Student: How can a nanobody grip a patch of strands and loops that mixes aromatic rings, small polar groups and charges? The target is a DUF427 domain-containing protein from leotiomyceta.

Target sequence: MPHVTATFNGKVIAEAEKWEYVEGNIYFPPDSVDQSVLSKSRLTTSCPWKGMASYYNINVDGKEAQDAAWYYPEPLTDKAAPIKDHVAFCR

Starting nanobody: EVQLQASGGGLVQAGGSLRLSCAASRSFFIFKRMGWYRQAPGKQRELVASITSDGRTNYPDSVKGRFAISRDNAENTVYLQMNSLKPEDTAVYYCNTRTRAGGEFWGQGTQVTVSS

Backbone model:
């Protein structure tokens, strides 16, 4: 699989050799994401087959993007199981 | 939670214009697509305009050239400009969004009535 990165404010905040691709979004394994730049948001959204998405804010060097990443802690269907806890980023 | 508030409906004579507004409770950054649908009594809900995050618009032939969708990212608001209105445009108009994560949300309807 191709190497993928996510960058925010000049910093690589996720980097993976193995990842999932669902509905046009790259889902990074949780161990490939720099958790130090993420903080939990109150926002949740519901998807009929993936389940409830929880959101993060990103803060790098004082620049913040609210609700800029999401993950599914409890996938609703077996089809969604591969992306459990994987993090996707808004672009 | 994502909430959508539609407004701007009303009564207008044929040939007239209305502008509908749909205000979102969240920044448009999280939305992949916004759209307007309508439903007349006894008919199925149908798309009348959509706009993607990159600005691509889509209209069915029944409204193409008469309706224009636009967005104001600073106000988190999507507009539907409806010109050259006809009695057959009479319906409840709903705004809708799909987030990048895959969730879909609907606003309350706003009534548009076009008299002859």
């Amino acid at each position: 699989m191709p190497h993928v990165t996510a960058t925010f404010n000049g910093k690589v905040i996720a980097e993976a050799e193995k990842w999932e691709y669902v509905e046009g979004n790259i889902y990074f394994p949780p161990d490939s994401v720099d958790q130090s730049v993420l903080s939990k948001s109150r926002l949740t959204t519901s998807c009929p087959w993936k389940g409830m998405a929880s959101y993060y804010n990103i803060n790098v060097d004082g620049k913040e993007a609210q609700d800029a990443a999401w993950y599914y802690p409890e996938p609703l269907t077996d089809k969604a199981a591969p992306i459990k806890d994987h993090v996707a980023f808004c672009r | 939670e994502v909430q959508l508030q539609a407004s701007g409906g009303g009564l207008v004579q044929a040939g007239g214009s209305l502008r509908l507004s749909c205000a979102a409770s969240r920044s448009f950054f999280i939305f992949k697509r916004m759209g307007w649908y309508r439903q007349a009594p006894g008919k199925q809900r149908e798309l009348v305009a959509s706009i993607t995050s990159d600005g691509r618009t889509n209209y069915p032939d029944s409204v193409k050239g008469r309706f224009a969708i636009s967005r104001d990212n600073a106000e988190n608001t999507v507009y539907l400009q409806m010109n050259s209105l006809k009695p057959e445009d009479t319906a409840v108009y709903y705004c809708n969004t799909r987030t990048r994560a895959g969730g879909e949300f609907w606003g309350q309807g706003t009534q548009v009535t076009v008299s002859s």

Tutor: Its loops must fit the rings while leaving polar groups with partners. Every structure and outcome here is computed, not measured. Numbering runs sequentially along each chain, without an antibody scheme. Each candidate is built from and compared with the best design so far, and only improvements carry forward.

Student: How does predicted affinity change with Arg100Gln/Ala101Ile in the binder's CDR3?

Tutor: It falls sharply. Originally, both residues rest against target Trp70, with backbone hydrogen bonds from Arg100 to target Asn25 and from Ala101 to target Lys50 and Tyr72. The candidate has no reliable placement, and neither substitution can be singled out.

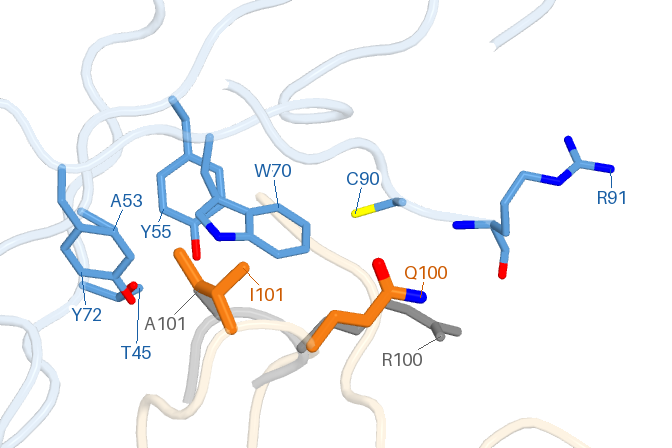
Arg100Gln/Ala101Ile overlaid on the earlier pose, with old side chains gray, new ones orange, and target residues, including Trp70 and Tyr72, blue. Here and below, any dashes link polar atoms that lie close in one sampled model; the text goes by what most predictions agree on, which may be fewer bonds.

Student: Would Ala101Val alone strengthen binding?

Tutor: No, predicted binding weakens greatly, and the pose becomes uncertain. Alanine's methyl group probably occupies a space beside target Trp70 too tight for branched valine.

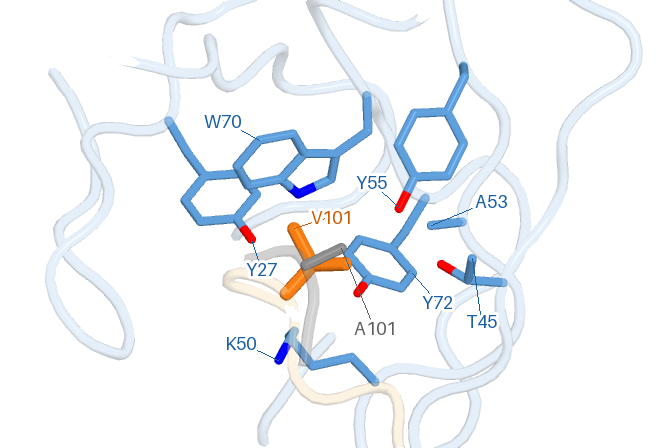
Ala101Val overlaid on the earlier pose, near target Trp70 and Tyr72.

Student: Does Gly103Tyr hold on more tightly?

Tutor: Seemingly not; its modelled grip loosens greatly. Glycine only grazes target Ser46, and tyrosine yields no dependable pose. The loop may need glycine's smallness or backbone freedom.

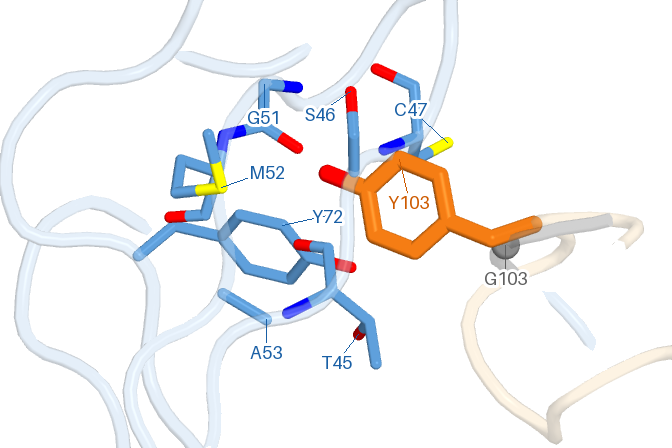
Gly103Tyr overlaid on the earlier pose, near target Ser46.

Student: Should Gly102Tyr/Gly103Tyr be avoided?

Tutor: Yes, expected binding drops steeply. The glycines skim target Ser46, Cys47, Pro48 and Lys50, while the candidate cannot be placed reliably. Gly103Tyr alone could account for that.

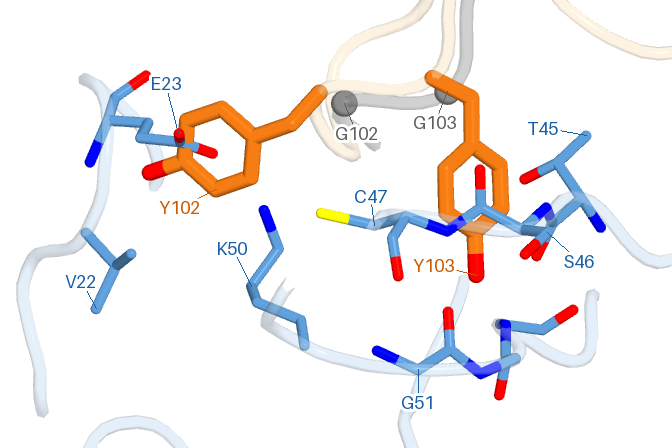
Gly102Tyr/Gly103Tyr overlaid on the earlier pose, near target Ser46 and Cys47.

Student: Is Lys32Arg, in CDR1, better than the best design so far?

Tutor: No, they are predicted to be about on par. Lysine brushes target Glu23, and arginine hydrogen-bonds to its backbone, perhaps merely replacing a bond to water. Lysine stays.

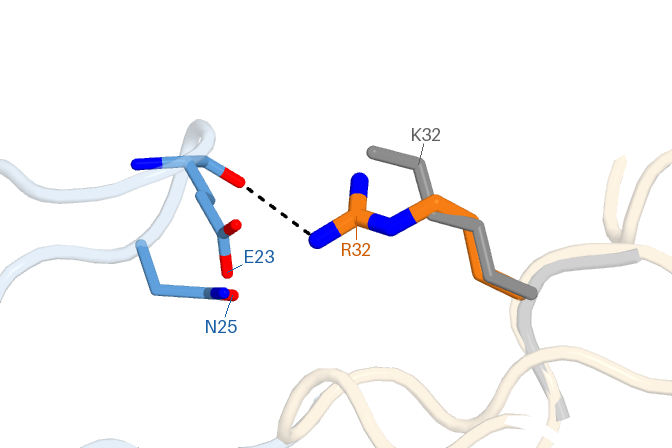
Lys32Arg beside target Glu23 and Asn25.

Student: What happens to affinity with Arg100Glu/Gly103Arg?

Tutor: Predicted affinity plunges, and no trustworthy pose emerges. Negative charge against target Trp70 and Cys90, or bulk beside target Ser46, could be responsible.

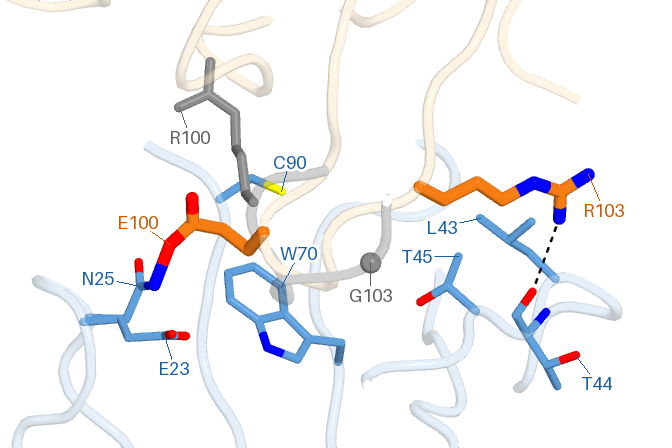
Arg100Glu/Gly103Arg with target Thr45, Trp70 and Cys90.

Student: Would binding get stronger with Arg100Trp/Phe105Tyr?

Tutor: Yes, much stronger in the prediction, making this the best design so far. Trp100 keeps arginine's backbone bond to target Asn25 and its packing against target Trp70 and Cys90, and also reaches target Arg91. Tyr105 still rests on target Thr45 and adds a hydrogen bond to the target's Ser46 backbone. Elsewhere, binder Phe29 gains contact with target Arg91, and binder Ile30 with target Leu43.

A broad, neutral ring plausibly suits the target's Arg91 better than another positive charge, while tyrosine supplies a hydroxyl that phenylalanine lacks. The substitutions arrive together, so the credit belongs to the pair.

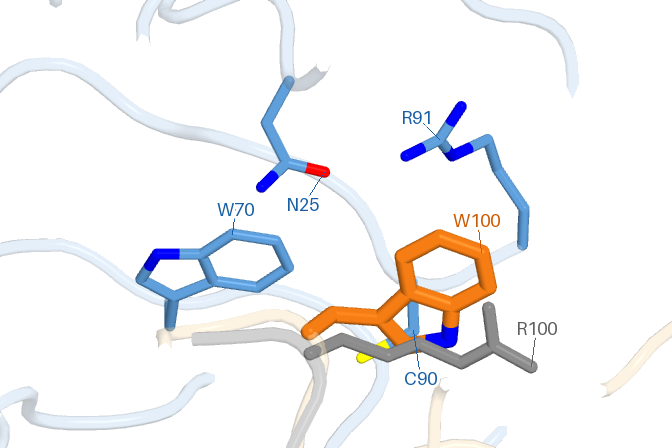
Arg100Trp among target Asn25, Trp70, Cys90 and Arg91.

Student: Does Trp100Phe/Ala101Arg grip more tightly?

Tutor: Seemingly not; its predicted hold is far weaker, with no clear pose. Phenylalanine offers target Trp70 less surface, and arginine probably overfills alanine's place, where even valine fares badly.

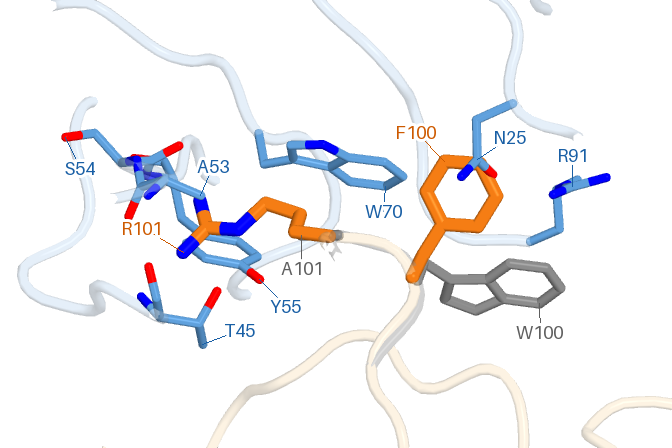
Trp100Phe/Ala101Arg overlaid on the earlier pose, near target Tyr55 and Trp70.

Student: Is Trp100Leu one to avoid?

Tutor: Yes, predicted binding drops. Leucine retains the contacts with target Asn25, Trp70 and Cys90 but misses Arg91, and binder Ile30 loses target Leu43. Being hydrophobic apparently does not replace tryptophan's reach.

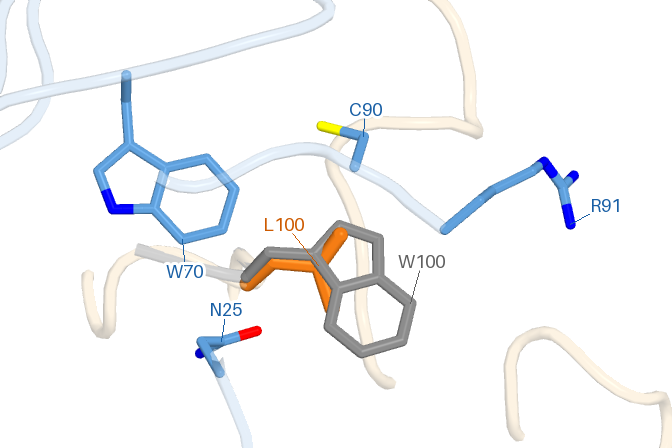
Trp100Leu with target Trp70, Cys90 and Arg91.

Student: Is Trp100Glu a better binder than the best design so far?

Tutor: No, it is predicted to be far poorer. The backbone bond to target Asn25 and contact with Trp70 survive, but packing against target Cys90 and Arg91 goes. Binder Ile30 also loses target Cys90. Drawing a carboxylate out of water onto this largely nonpolar spot is probably costly.

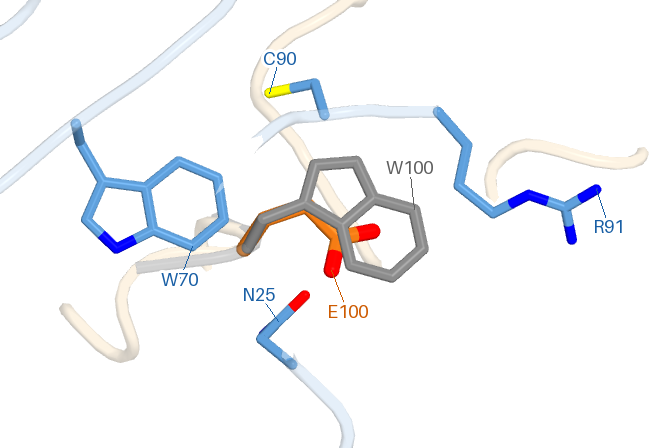
Trp100Glu with target Asn25, Trp70 and Cys90.

Student: How does Thr99Val/Gly102Phe change affinity?

Tutor: Computed affinity falls a long way. Threonine lightly touches target Thr45 and Tyr55, and glycine skims the target loop around Cys47. A ring might crowd that loop, but without a reliable pose the cause stays open.

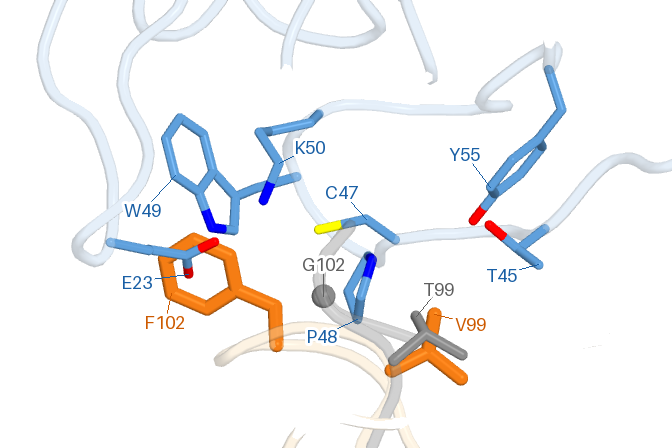
Thr99Val/Gly102Phe overlaid on the earlier pose, near target Thr45 and Cys47.

Student: Would Thr99Gly/Ala101Asp strengthen binding?

Tutor: No, modelled binding weakens severely, leaving the placement uncertain. Aspartate may bury a charge where alanine meets target Trp70, and glycine may slacken the binder's loop.

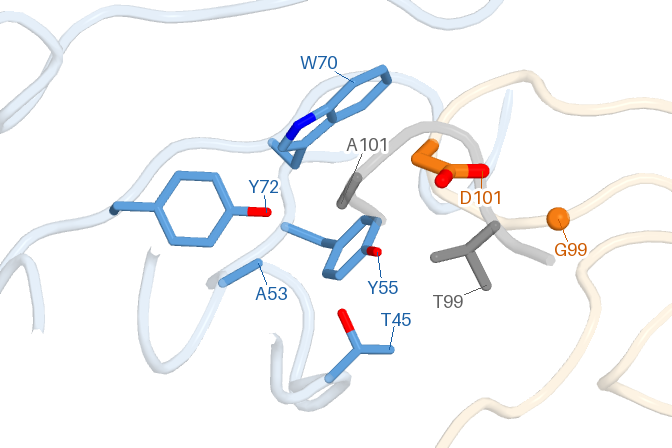
Thr99Gly/Ala101Asp with target Thr45, Tyr55 and Trp70.

Student: Does Phe29Ser, in CDR1, hold the target more tightly?

Tutor: Seemingly yes; predicted binding improves, and the substitution is kept. Phenylalanine lies against target Ala68, Cys90 and Arg91, whereas serine only grazes target Gln66 and Cys90. Binder Glu1 gains a backbone-to-backbone hydrogen bond with target Thr44. Removing the ring may let the binder settle differently, though the contacts do not clearly explain the gain.

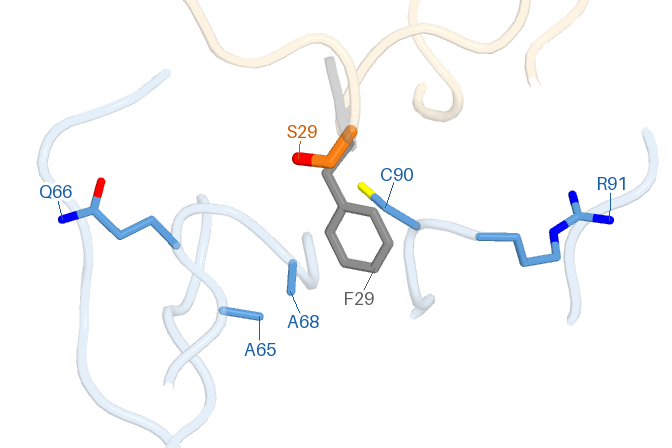
Phe29Ser near target Gln66, Ala68, Cys90 and Arg91.

Student: Should Ala101Leu/Tyr105Asp be avoided?

Tutor: Yes, expected binding drops heavily, with no credible pose. Leucine probably crowds alanine's space, while aspartate removes the ring resting on target Thr45.

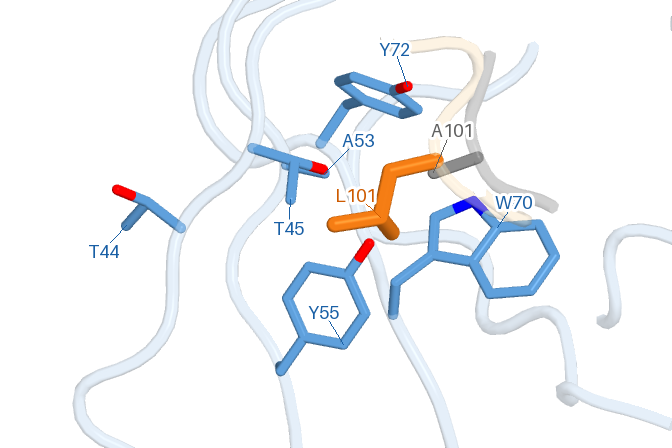
Ala101Leu overlaid on the earlier pose, near target Tyr55 and Trp70.

Student: Does Arg26Val/Thr99Pro beat the best design so far?

Tutor: Yes, it is the better binder by prediction, and both substitutions carry forward. Proline sits against target Thr45, which threonine only brushes, while valine gives up most of arginine's contact with target Leu43. Binder Glu1 loses its bond to target Thr44, and binder Ile30 its contact with target Asp67. Proline may brace CDR3 in a suitable shape, but its effect cannot be separated from valine's.

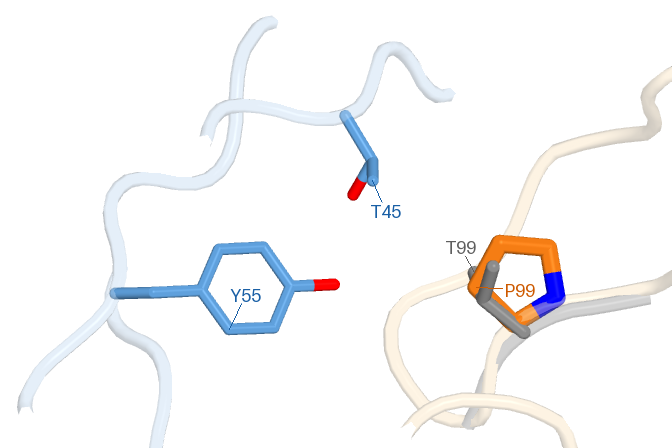
Thr99Pro beside target Thr45 and Tyr55.

Student: What does Ile30Ala/Trp100His do to affinity?

Tutor: Predicted affinity falls sharply. Alanine keeps target Tyr55 but loses Leu43 and Cys90, and histidine no longer reaches target Arg91. Binder Val26 now meets target Leu43, and binder Ser29 bonds to the target's Gln66 backbone, apparently too little to offset the lost packing.

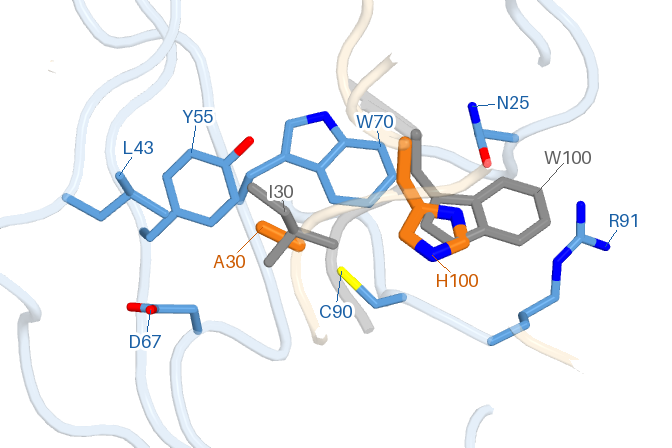
Ile30Ala/Trp100His with target Leu43, Tyr55, Cys90 and Arg91.

Student: Would binding be stronger with Ser29Phe/Gly102Arg?

Tutor: No, it is predicted to be much weaker. Phenylalanine regains its old contacts. Arginine, replacing glycine's light touch, presses against target Cys47 and forms a salt bridge with target Glu23, but binder Ala101 loses its backbone bond to target Lys50. The loop may be displaced, and undoing Phe29Ser may also cost something.

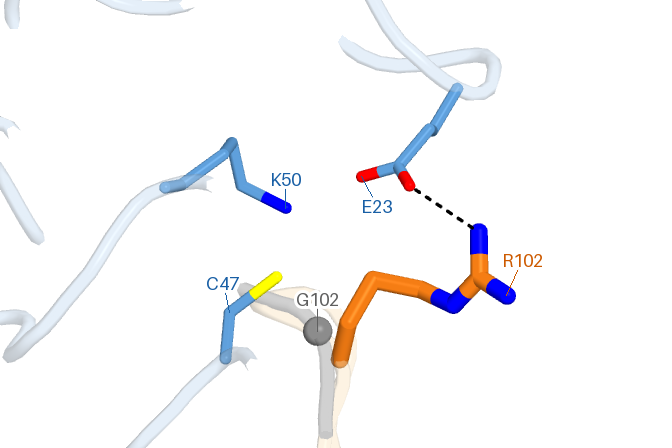
Gly102Arg with target Glu23, Cys47 and Lys50.

Student: Does Trp100His/Gly103Arg tighten the grip?

Tutor: Seemingly not; the computed grip loosens greatly. Histidine keeps target Trp70 but loses Asn25, Cys90 and Arg91. Arginine's backbone bonds to that of target Ser46, while binder Ala101 switches its backbone bonds from target Lys50 and Tyr72 to Thr45 and Tyr55, suggesting a shifted loop.

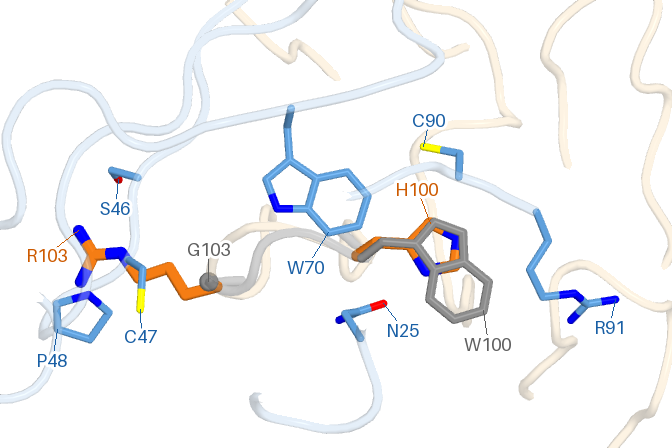
Trp100His/Gly103Arg with target Asn25, Ser46 and Trp70.

Student: Which design is best overall?

Tutor: The one carrying Arg26Val/Phe29Ser/Thr99Pro/Arg100Trp/Phe105Tyr. It is predicted to bind far better than the start, with a confidently modelled interface.

Its sequence: EVQLQASGGGLVQAGGSLRLSCAASVSFSIFKRMGWYRQAPGKQRELVASITSDGRTNYPDSVKGRFAISRDNAENTVYLQMNSLKPEDTAVYYCNTRPWAGGEYWGQGTQVTVSS

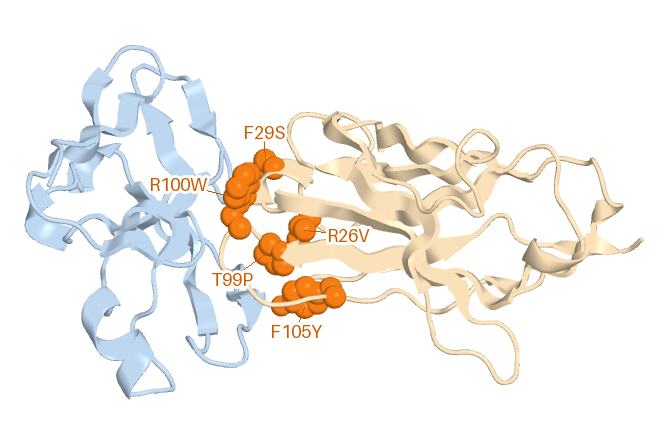
The final complex, with the target pale blue, the binder pale orange and the substituted side chains as orange spheres.

Student: What does this target want from a binder?

Tutor: The predictions favor a CDR3 with aromatic residues flanking a run of small ones. Binder Trp100 covers target Trp70, Cys90 and Arg91, its backbone bonding to target Asn25. Small Ala101 fits against target Trp70, its backbone bonding to target Lys50 and Tyr72. Binder Pro99 and Tyr105 rest on target Thr45, with the tyrosine also bonding to the target's Ser46 backbone, though neither substitution is tested alone. In CDR1, the predictions favor hydrophobic Ile30 across target Leu43, Tyr55 and Cys90, and serine over phenylalanine at binder position 29.

They argue against smaller or acidic replacements for binder Trp100, anything larger than alanine at 101, and bulk at 103 and probably 102, which only changes alongside other positions. An added hydrogen bond or salt bridge is not enough by itself to raise predicted affinity.